Side-chain swaps in a nanobody against a DUF1127 protein

The starting design was a 119-residue nanobody set against a largely helical surface of a DUF1127 domain-containing protein from Rhodobacterales.

Target sequence: MTTLVQTRARAVASLADSVVSFVRDLADASAKRAAYRDTVLQLRALGDRELDDLGVSRWDIETVARRSVYGA

Starting nanobody: QVQLQESGGGLVQAGGSLRLSCAASGTTFSRGVLGWYRQAPGKQREWVAGIFFAGVTRYADFVKGRFTISRDNAKNTVFLQMNSLKPEDTAVYYCNRIHYGTEESEPPWGKGTQVTVSS

A model of the two together, with the target as the first chain:
């Protein structure tokens, strides 16, 4: 039989797990946004030869950067 | 300031394999498109392979499926698995973010790692 003290301890533990998961999701999103920005800047700074080596049209830079970070 | 440390080179017989590693300080290295380059004595540094953040890869034509680039973003590390090595692959190998040289944006290079393929 679960006591009120046990029920509250489980609720606190579940809330802690939710907070940890939320903070992890924020850190992941921040890293991906930084990677997207860096990739766009990096590709825009390349010459035509280097873009051709990577198979990237200068015209598709933002699309390629998005796909390379987010998969879509 | 980014510092780059390449490792895993060595002397190997033709047909052999080596796995190169590159570790970088700081978090900005793992954000961009990463690559491997090589430079034989008396030749210009040439691009070998590149890898995007989520793992899409590109290779120079001379690789012909023999090399595989990979990355571990959490460890700020890029790798090059080199199989079916030929004497022509003899060079110092460098890692870096993929970039072009302008007079102001010449990126720092590491010391590289020597790969020597004997016939």
């Amino acid at each position: 039989m679960t006591t009120l003290v046990q029920t509250r301890a489980r609720a606190v533990a579940s809330l802690a797990d939710s907070v940890v998961s939320f903070v992890r999701d924020l850190a992941d999103a921040s890293a991906k946004r930084a990677a997207y920005r860096d990739t766009v800047l990096q590709l825009r700074a390349l010459g035509d030869r280097e873009l051709d080596d990577l198979g990237v049209s200068r015209w598709d830079i933002e699309t390629v950067a998005r796909r390379s970070v987010y998969g879509a | 300031q980014v510092q780059l440390q390449e490792s895993g080179g060595g002397l190997v017989q033709a047909g052999g394999s080596l796995r190169l590693s590159c570790a970088a300080s700081g978090t900005t290295f793992s954000r961009g498109v990463l690559g491997w380059y090589r430079q034989a004595p008396g030749k210009q540094r040439e691009w070998v392979a590149g890898i995007f953040f989520a793992g899409v890869t590109r290779y120079a034509d001379f690789v012909k499926g023999r090399f595989t680039i990979s990355r571990d973003n959490a460890k700020n590390t890029v790798f090059l698995q080199m199989n079916s090595l030929k004497p022509e692959d003899t060079a110092v190998y460098y890692c870096n973010r993929i970039h072009y040289g302008t007079e102001e944006s010449e990126p720092p290079w590491g010391k590289g790692t020597q790969v020597t393929v004997s016939s």

All structures and binding outcomes were computed predictions rather than measurements. Residues were numbered sequentially along each chain, not by an antibody scheme.

All three binding loops (CDRs) met the target. In CDR1, R31 formed a salt bridge with target D38, and V33 lay against target Q42. In CDR2, F52 and F53 covered mostly nonpolar residues, while A54 and R58 made hydrogen bonds. I98 and Y100 of CDR3 rested on target L46 and A45 respectively, and framework W47 on target D53. Each step applied one or two swaps to the working design, the best found up to that point.

1. F52D and Y100W replaced rings that lay on target L54, V64 and S68, and on target A45, respectively. As modeled, the pair appeared to impair binding greatly. No reliable pose emerged; burying a charge in a nonpolar patch was a plausible cost, though neither swap was isolated.

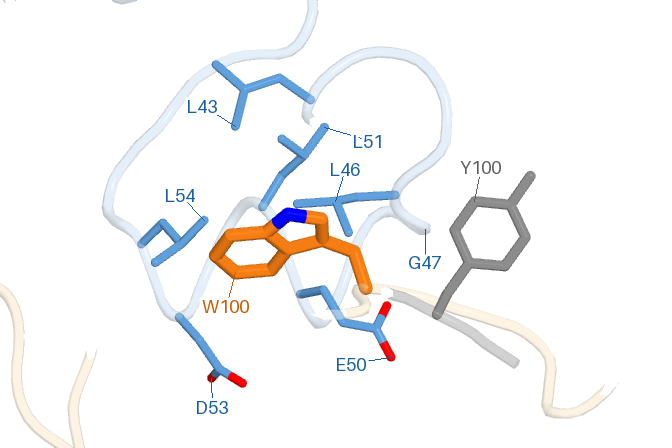
Y100W overlaid on the earlier pose, with the old side chain gray, the new one orange and target residues, including L46 and E50, blue. The close-ups each come from a single predicted structure, whose polar contacts are dashed; the text follows the consensus of the predictions, so the two can differ.

2. R58F removed an arginine that leaned on target L54 and hydrogen-bonded to its backbone. The binder was predicted to underperform the working design. Its placement was uncertain, but phenylalanine's inability to donate that hydrogen bond offered a likely reason.

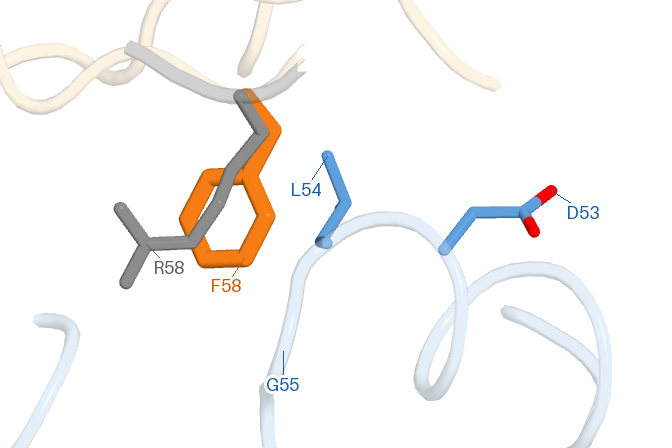
R58F overlaid on the earlier pose beside target D53, L54 and G55.

3. R58H put histidine at the same contact with target L54. In computed binding, the variant was severely impaired. No dependable structure resulted; histidine, although able to donate a hydrogen bond, may have been too short to reach the target backbone.

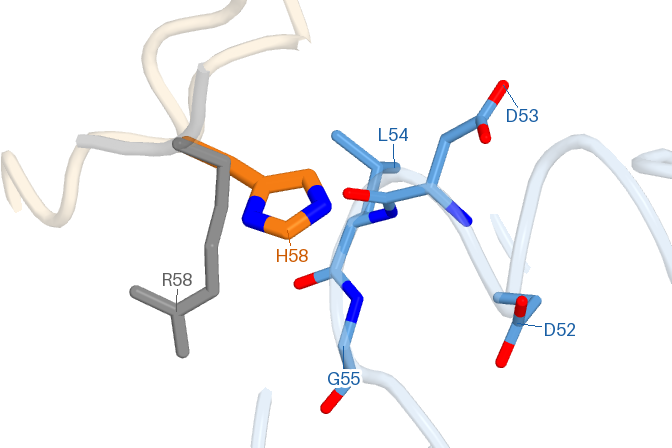
R58H on the earlier pose, with target D52 to G55.

4. A54P changed a residue bonded backbone to backbone with target S68, and H99Y one that grazed target L46 and E50. If tested, the pair was expected to fall far behind the working design. The pose was unresolved. Proline, which lacks an amide hydrogen and restricts the backbone, may have disturbed CDR2.

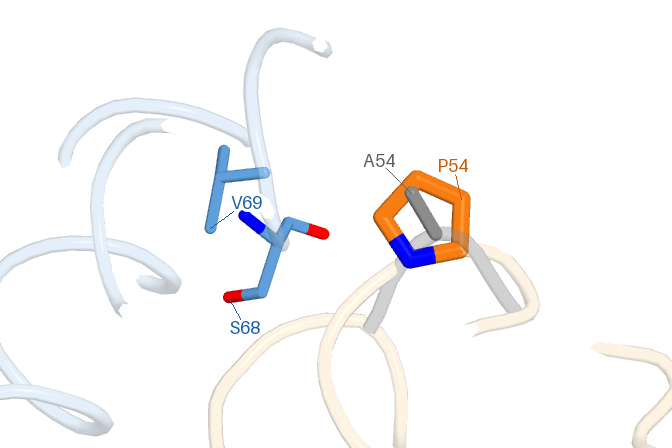
A54P on the earlier pose, beside target S68 and V69.

5. R58M replaced the arginine bonded to target L54, while R97F replaced one lightly touching target D38 and Q42. The modeled association was weaker than in the working design. No trustworthy pose was obtained, but methionine also lacked arginine's hydrogen-bond donors, which possibly contributed.

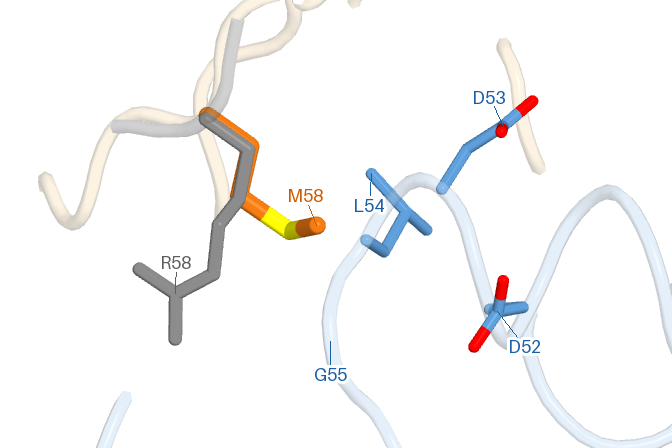
R58M overlaid on the earlier pose near target D53 and L54.

6. T28I altered a marginal contact with target D38, and V33L a residue that sat on target Q42 and L54, bonding to Q42 through its backbone. In the model, these swaps appeared to weaken binding sharply. Without a settled pose, crowding by the longer leucine remained only a conjecture.

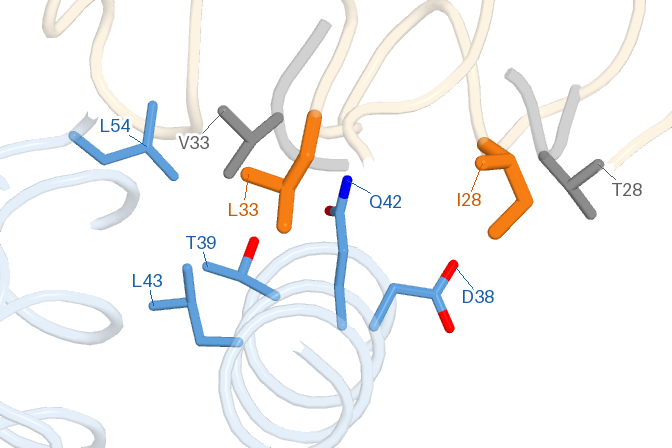
V33L and T28I on the earlier pose, with target D38, Q42 and L54.

7. Y100G removed the ring resting on target A45. The binder was predicted to outperform the working design, and the swap was carried forward. G100 only brushed target L46 and E50, while binder R97 gained a salt bridge with target D38. A smaller, more flexible residue may have let CDR3 settle more favorably.

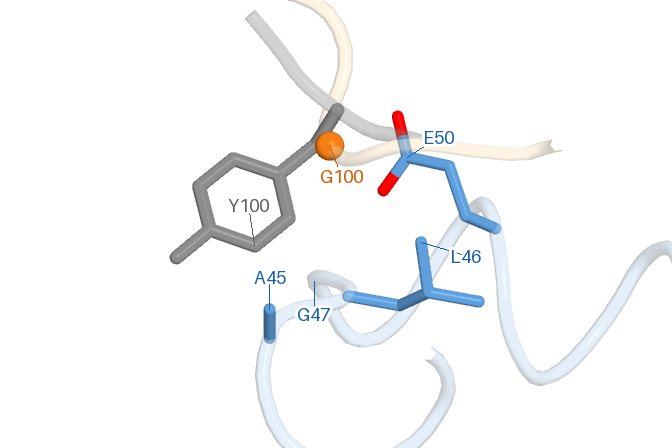
Y100G beside target A45, L46 and E50.

8. F52L replaced the ring on target L54, V64 and S68, and R58L the arginine bonded to target L54. Predicted binding was greatly impaired. The complex could not be placed reliably, but the result suggested that hydrophobicity alone could not replace both an aromatic face and a hydrogen bond.

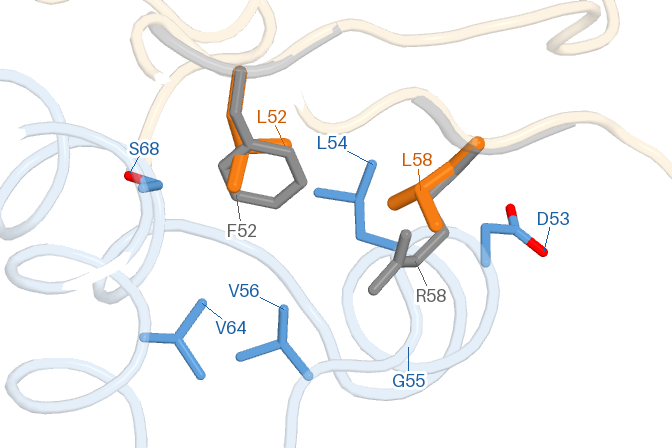
F52L and R58L on the earlier pose, with target L54, V64 and S68.

9. F53P removed the ring covering target A35 and V69, and R58A shortened the side chain bonded to target L54. The variant was expected to trail the working design by a wide margin. P53 kept only target V69, A58 touched target L54 without the hydrogen bond, and binder R97 lost its salt bridge. These losses probably acted together.

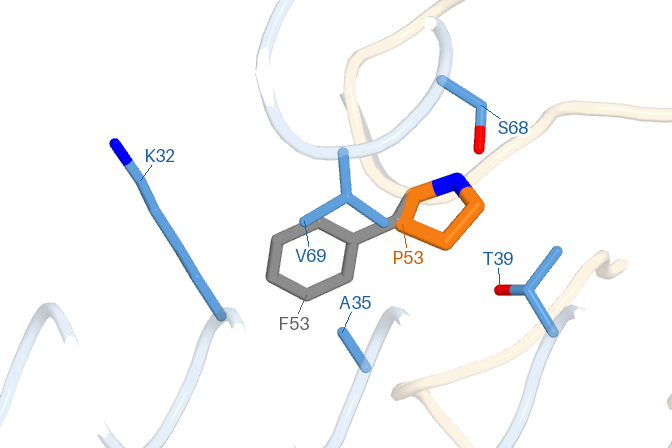
F53P with target A35, S68 and V69.

10. V33I enlarged a residue that touched and hydrogen-bonded to target Q42, while R58L again replaced the arginine at target L54. Computed binding was much weaker than in the working design. No clear pose emerged; the result fitted the earlier losses of R58 and left the effect of isoleucine unknown.

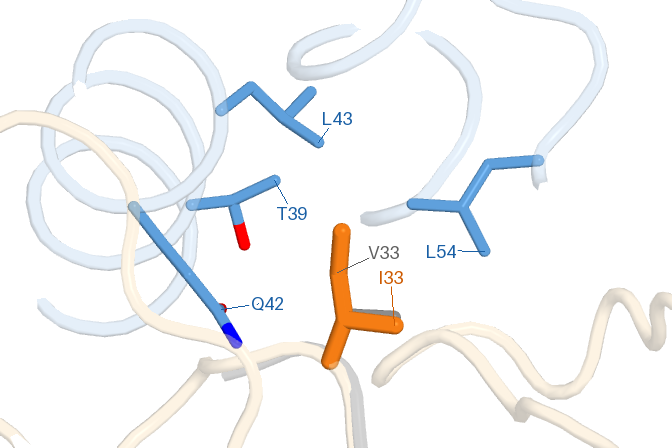
V33I overlaid on the earlier pose near target Q42 and L54.

11. F53G stripped away the ring on target A35 and V69, and R97K changed the salt-bridge partner of target D38. As modeled, the pair appeared to impair binding severely. The geometry was uncertain, but since lysine preserved the charge, the missing ring seemed the likelier cause.

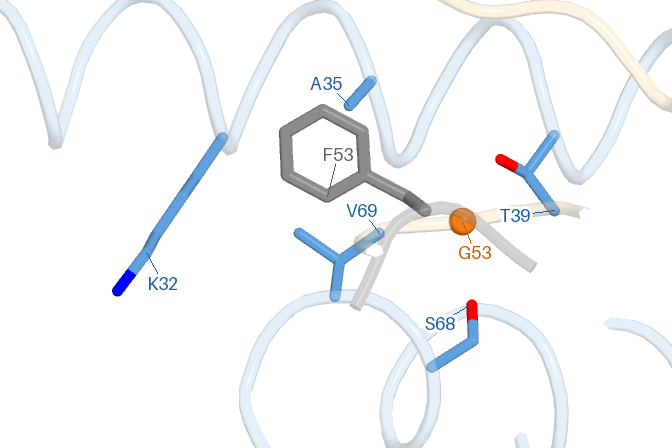
F53G with target K32, A35 and V69.

12. I98L altered a residue that lay on target L46 and bonded through its backbone to target Q42; G101R altered one skimming target E50. The binder was predicted to underperform the working design. L98 kept its contacts and added target L54, while R101 still hardly reached E50. Binder W47 and F52 gained packing, but target D38 lost its packing with binder R31 and its bridge to R97, perhaps outweighing those gains.

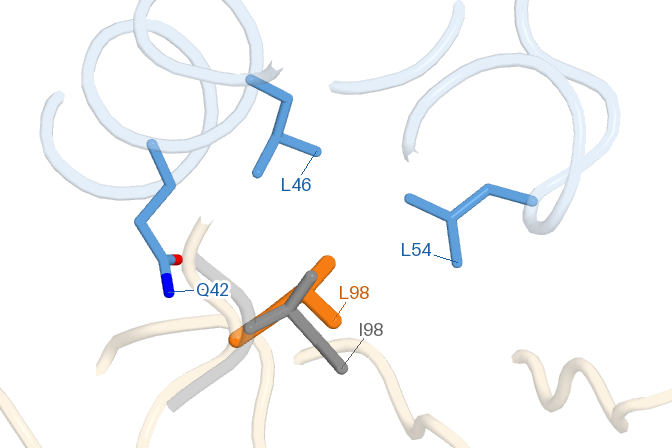
I98L among target Q42, L46 and L54.

13. F52I replaced the ring on target L54, V64 and S68, and R97T the arginine paired with target D38. Modeled binding was heavily impaired. No credible pose was found, although losing both a flat packing surface and a complementary charge could have accounted for the decline.

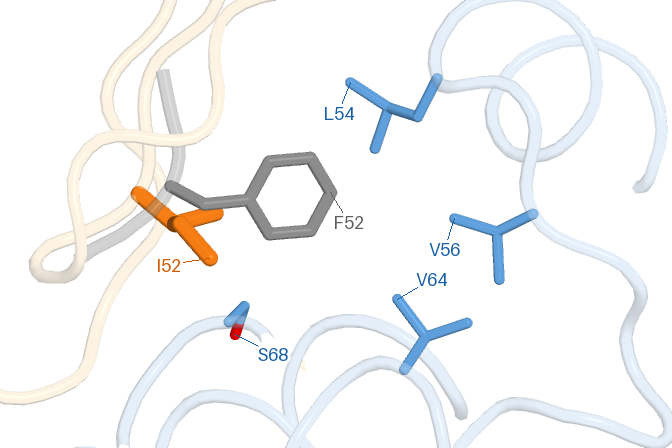
F52I on the earlier pose, with target L54, V56, V64 and S68.

14. F52L and R97P revisited the same contacts, at the target's L54 patch and at D38. If tested, this variant was expected to finish far behind the working design. Its pose was also indeterminate, and proline may have added strain in CDR3 to the loss of ring and charge.

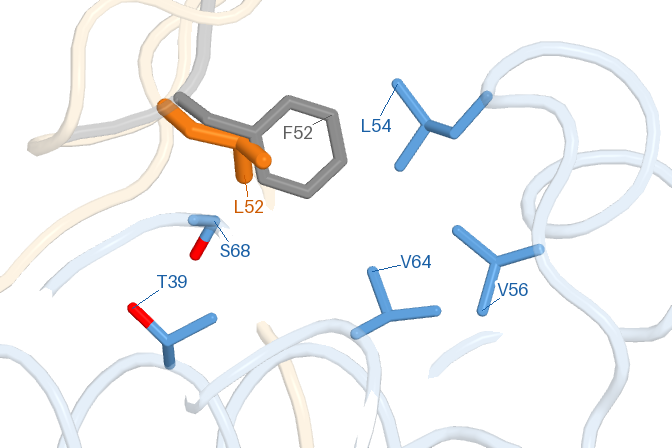
F52L overlaid on the earlier pose near target L54, V64 and S68.

15. F53W enlarged the ring lying on target A35 and V69. Predicted binding was about as strong as in the working design, which retained F53. Tryptophan preserved both contacts and reached target K32, suggesting that the site had room for a larger aromatic but gained little from it.

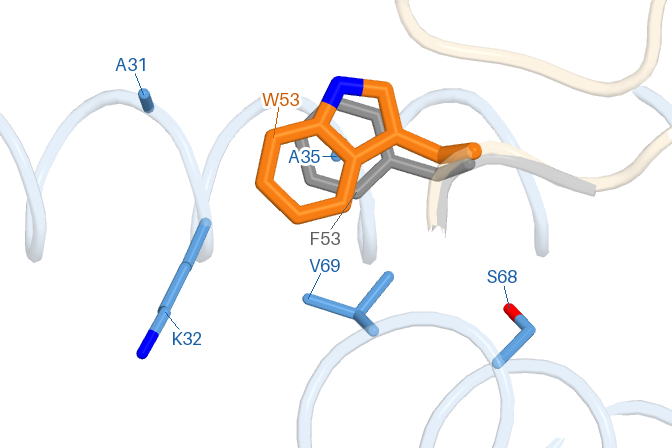
F53W with target K32, A35 and V69.

16. A54Y enlarged a residue bonded to target S68 and now touching target V69, while R58E reversed the charge beside target L54. The modeled pair appeared to damage binding greatly. No firm pose was available. Tyrosine may have crowded the close backbone contact, and glutamate may have been repelled by target D53.

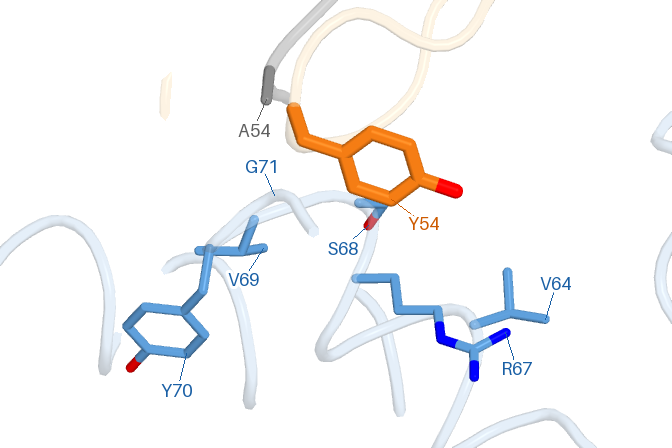
A54Y on the earlier pose, beside target R67, S68 and V69.

17. R97N removed the charge paired with target D38. The binder was computed to perform worse than the working design. N97 merely grazed target Q42, and binder F53 lost target V69, although binder R31 and F52 gained contacts. Here the rearrangement apparently failed to compensate for the lost bridge and packing.

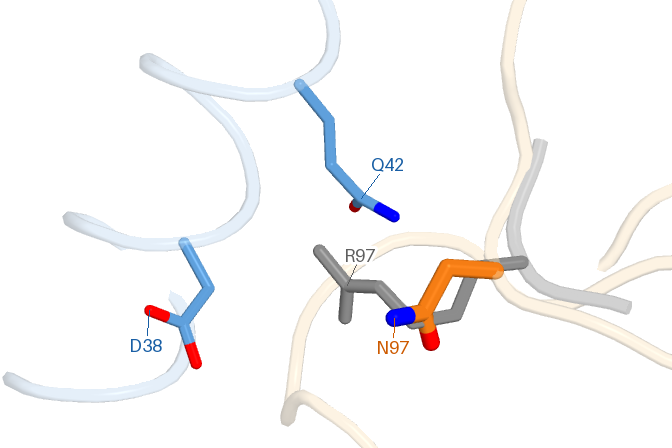
R97N beside target D38 and Q42.

18. A54G trimmed the residue at target S68 and V69, and I98V the one at target Q42 and L46. Predicted binding improved, and both swaps were kept. Their backbone hydrogen bonds survived, and V98 still lay on L46, though G54 left V69. Binder R31 gained packing on target A35 and a backbone hydrogen bond to target T39, while F52 reached target V56. The smaller residues may jointly have allowed closer seating.

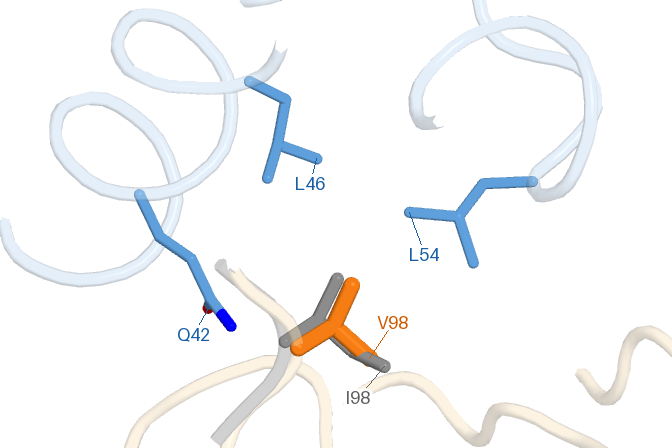
I98V among target Q42, L46 and L54.

19. G32L and H99F changed residues in faint contact with target T39 and Q42, and with target L46 and E50, respectively. The variant was expected to come out ahead of the working design, and it was adopted. L32 nestled against target D38 and Q42, whereas F99 stayed peripheral. Binder R31 took over the D38 salt bridge from R97, and T102 hydrogen-bonded to the backbone of target A45. Leucine plausibly filled a gap, but its contribution could not be separated from that of F99.

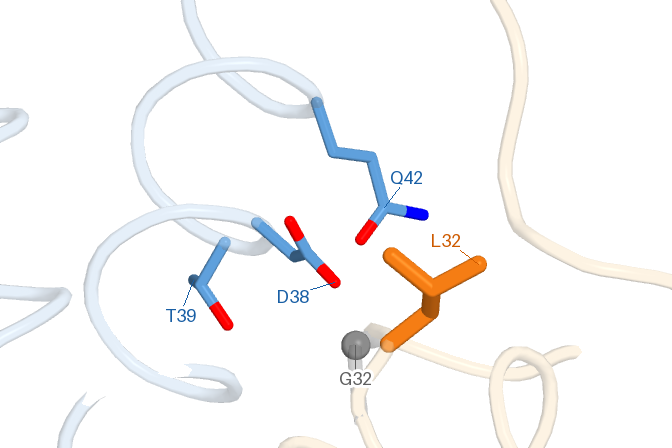
G32L with target D38, T39 and Q42.

The best design carried G32L, A54G, I98V, H99F and Y100G. Its interface was modeled with confidence, and it was predicted to bind far better than the start.

Final nanobody: QVQLQESGGGLVQAGGSLRLSCAASGTTFSRLVLGWYRQAPGKQREWVAGIFFGGVTRYADFVKGRFTISRDNAKNTVFLQMNSLKPEDTAVYYCNRVFGGTEESEPPWGKGTQVTVSS

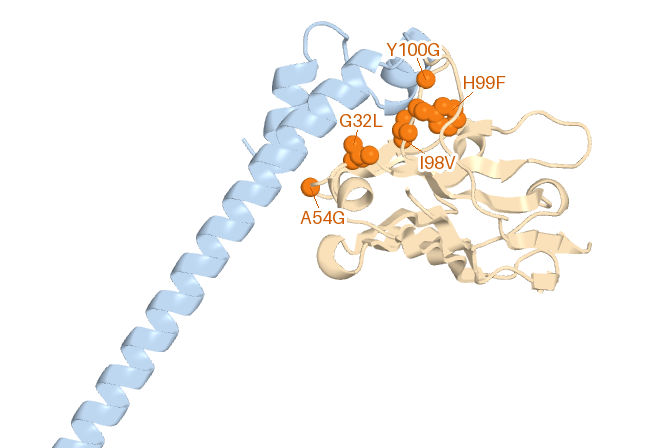
The whole final complex, with the target pale blue, the binder pale orange and side chains differing from the start as orange spheres.

Taken together, the predictions favored an aromatic CDR2, with phenylalanine at binder position 52 over target L54, V56, V64 and S68, and phenylalanine or tryptophan at 53 over target A35 and V69. They favored arginine at 58, reaching the backbone of target L54, and an arginine paired with target D38, ultimately R31. Binder V33 and W47 remained against target Q42 and D53 respectively. Small residues suited positions 54 and 98, where the backbone supplied the hydrogen bonds, and position 100, while leucine at 32 added packing alongside phenylalanine at 99. Of these gains, only Y100G was isolated.

The predictions disfavored every replacement of R58, as well as R97N. On the weaker evidence of paired swaps, they also argued against removing either CDR2 ring, enlarging positions 33 or 54, and introducing proline into the contacting loops.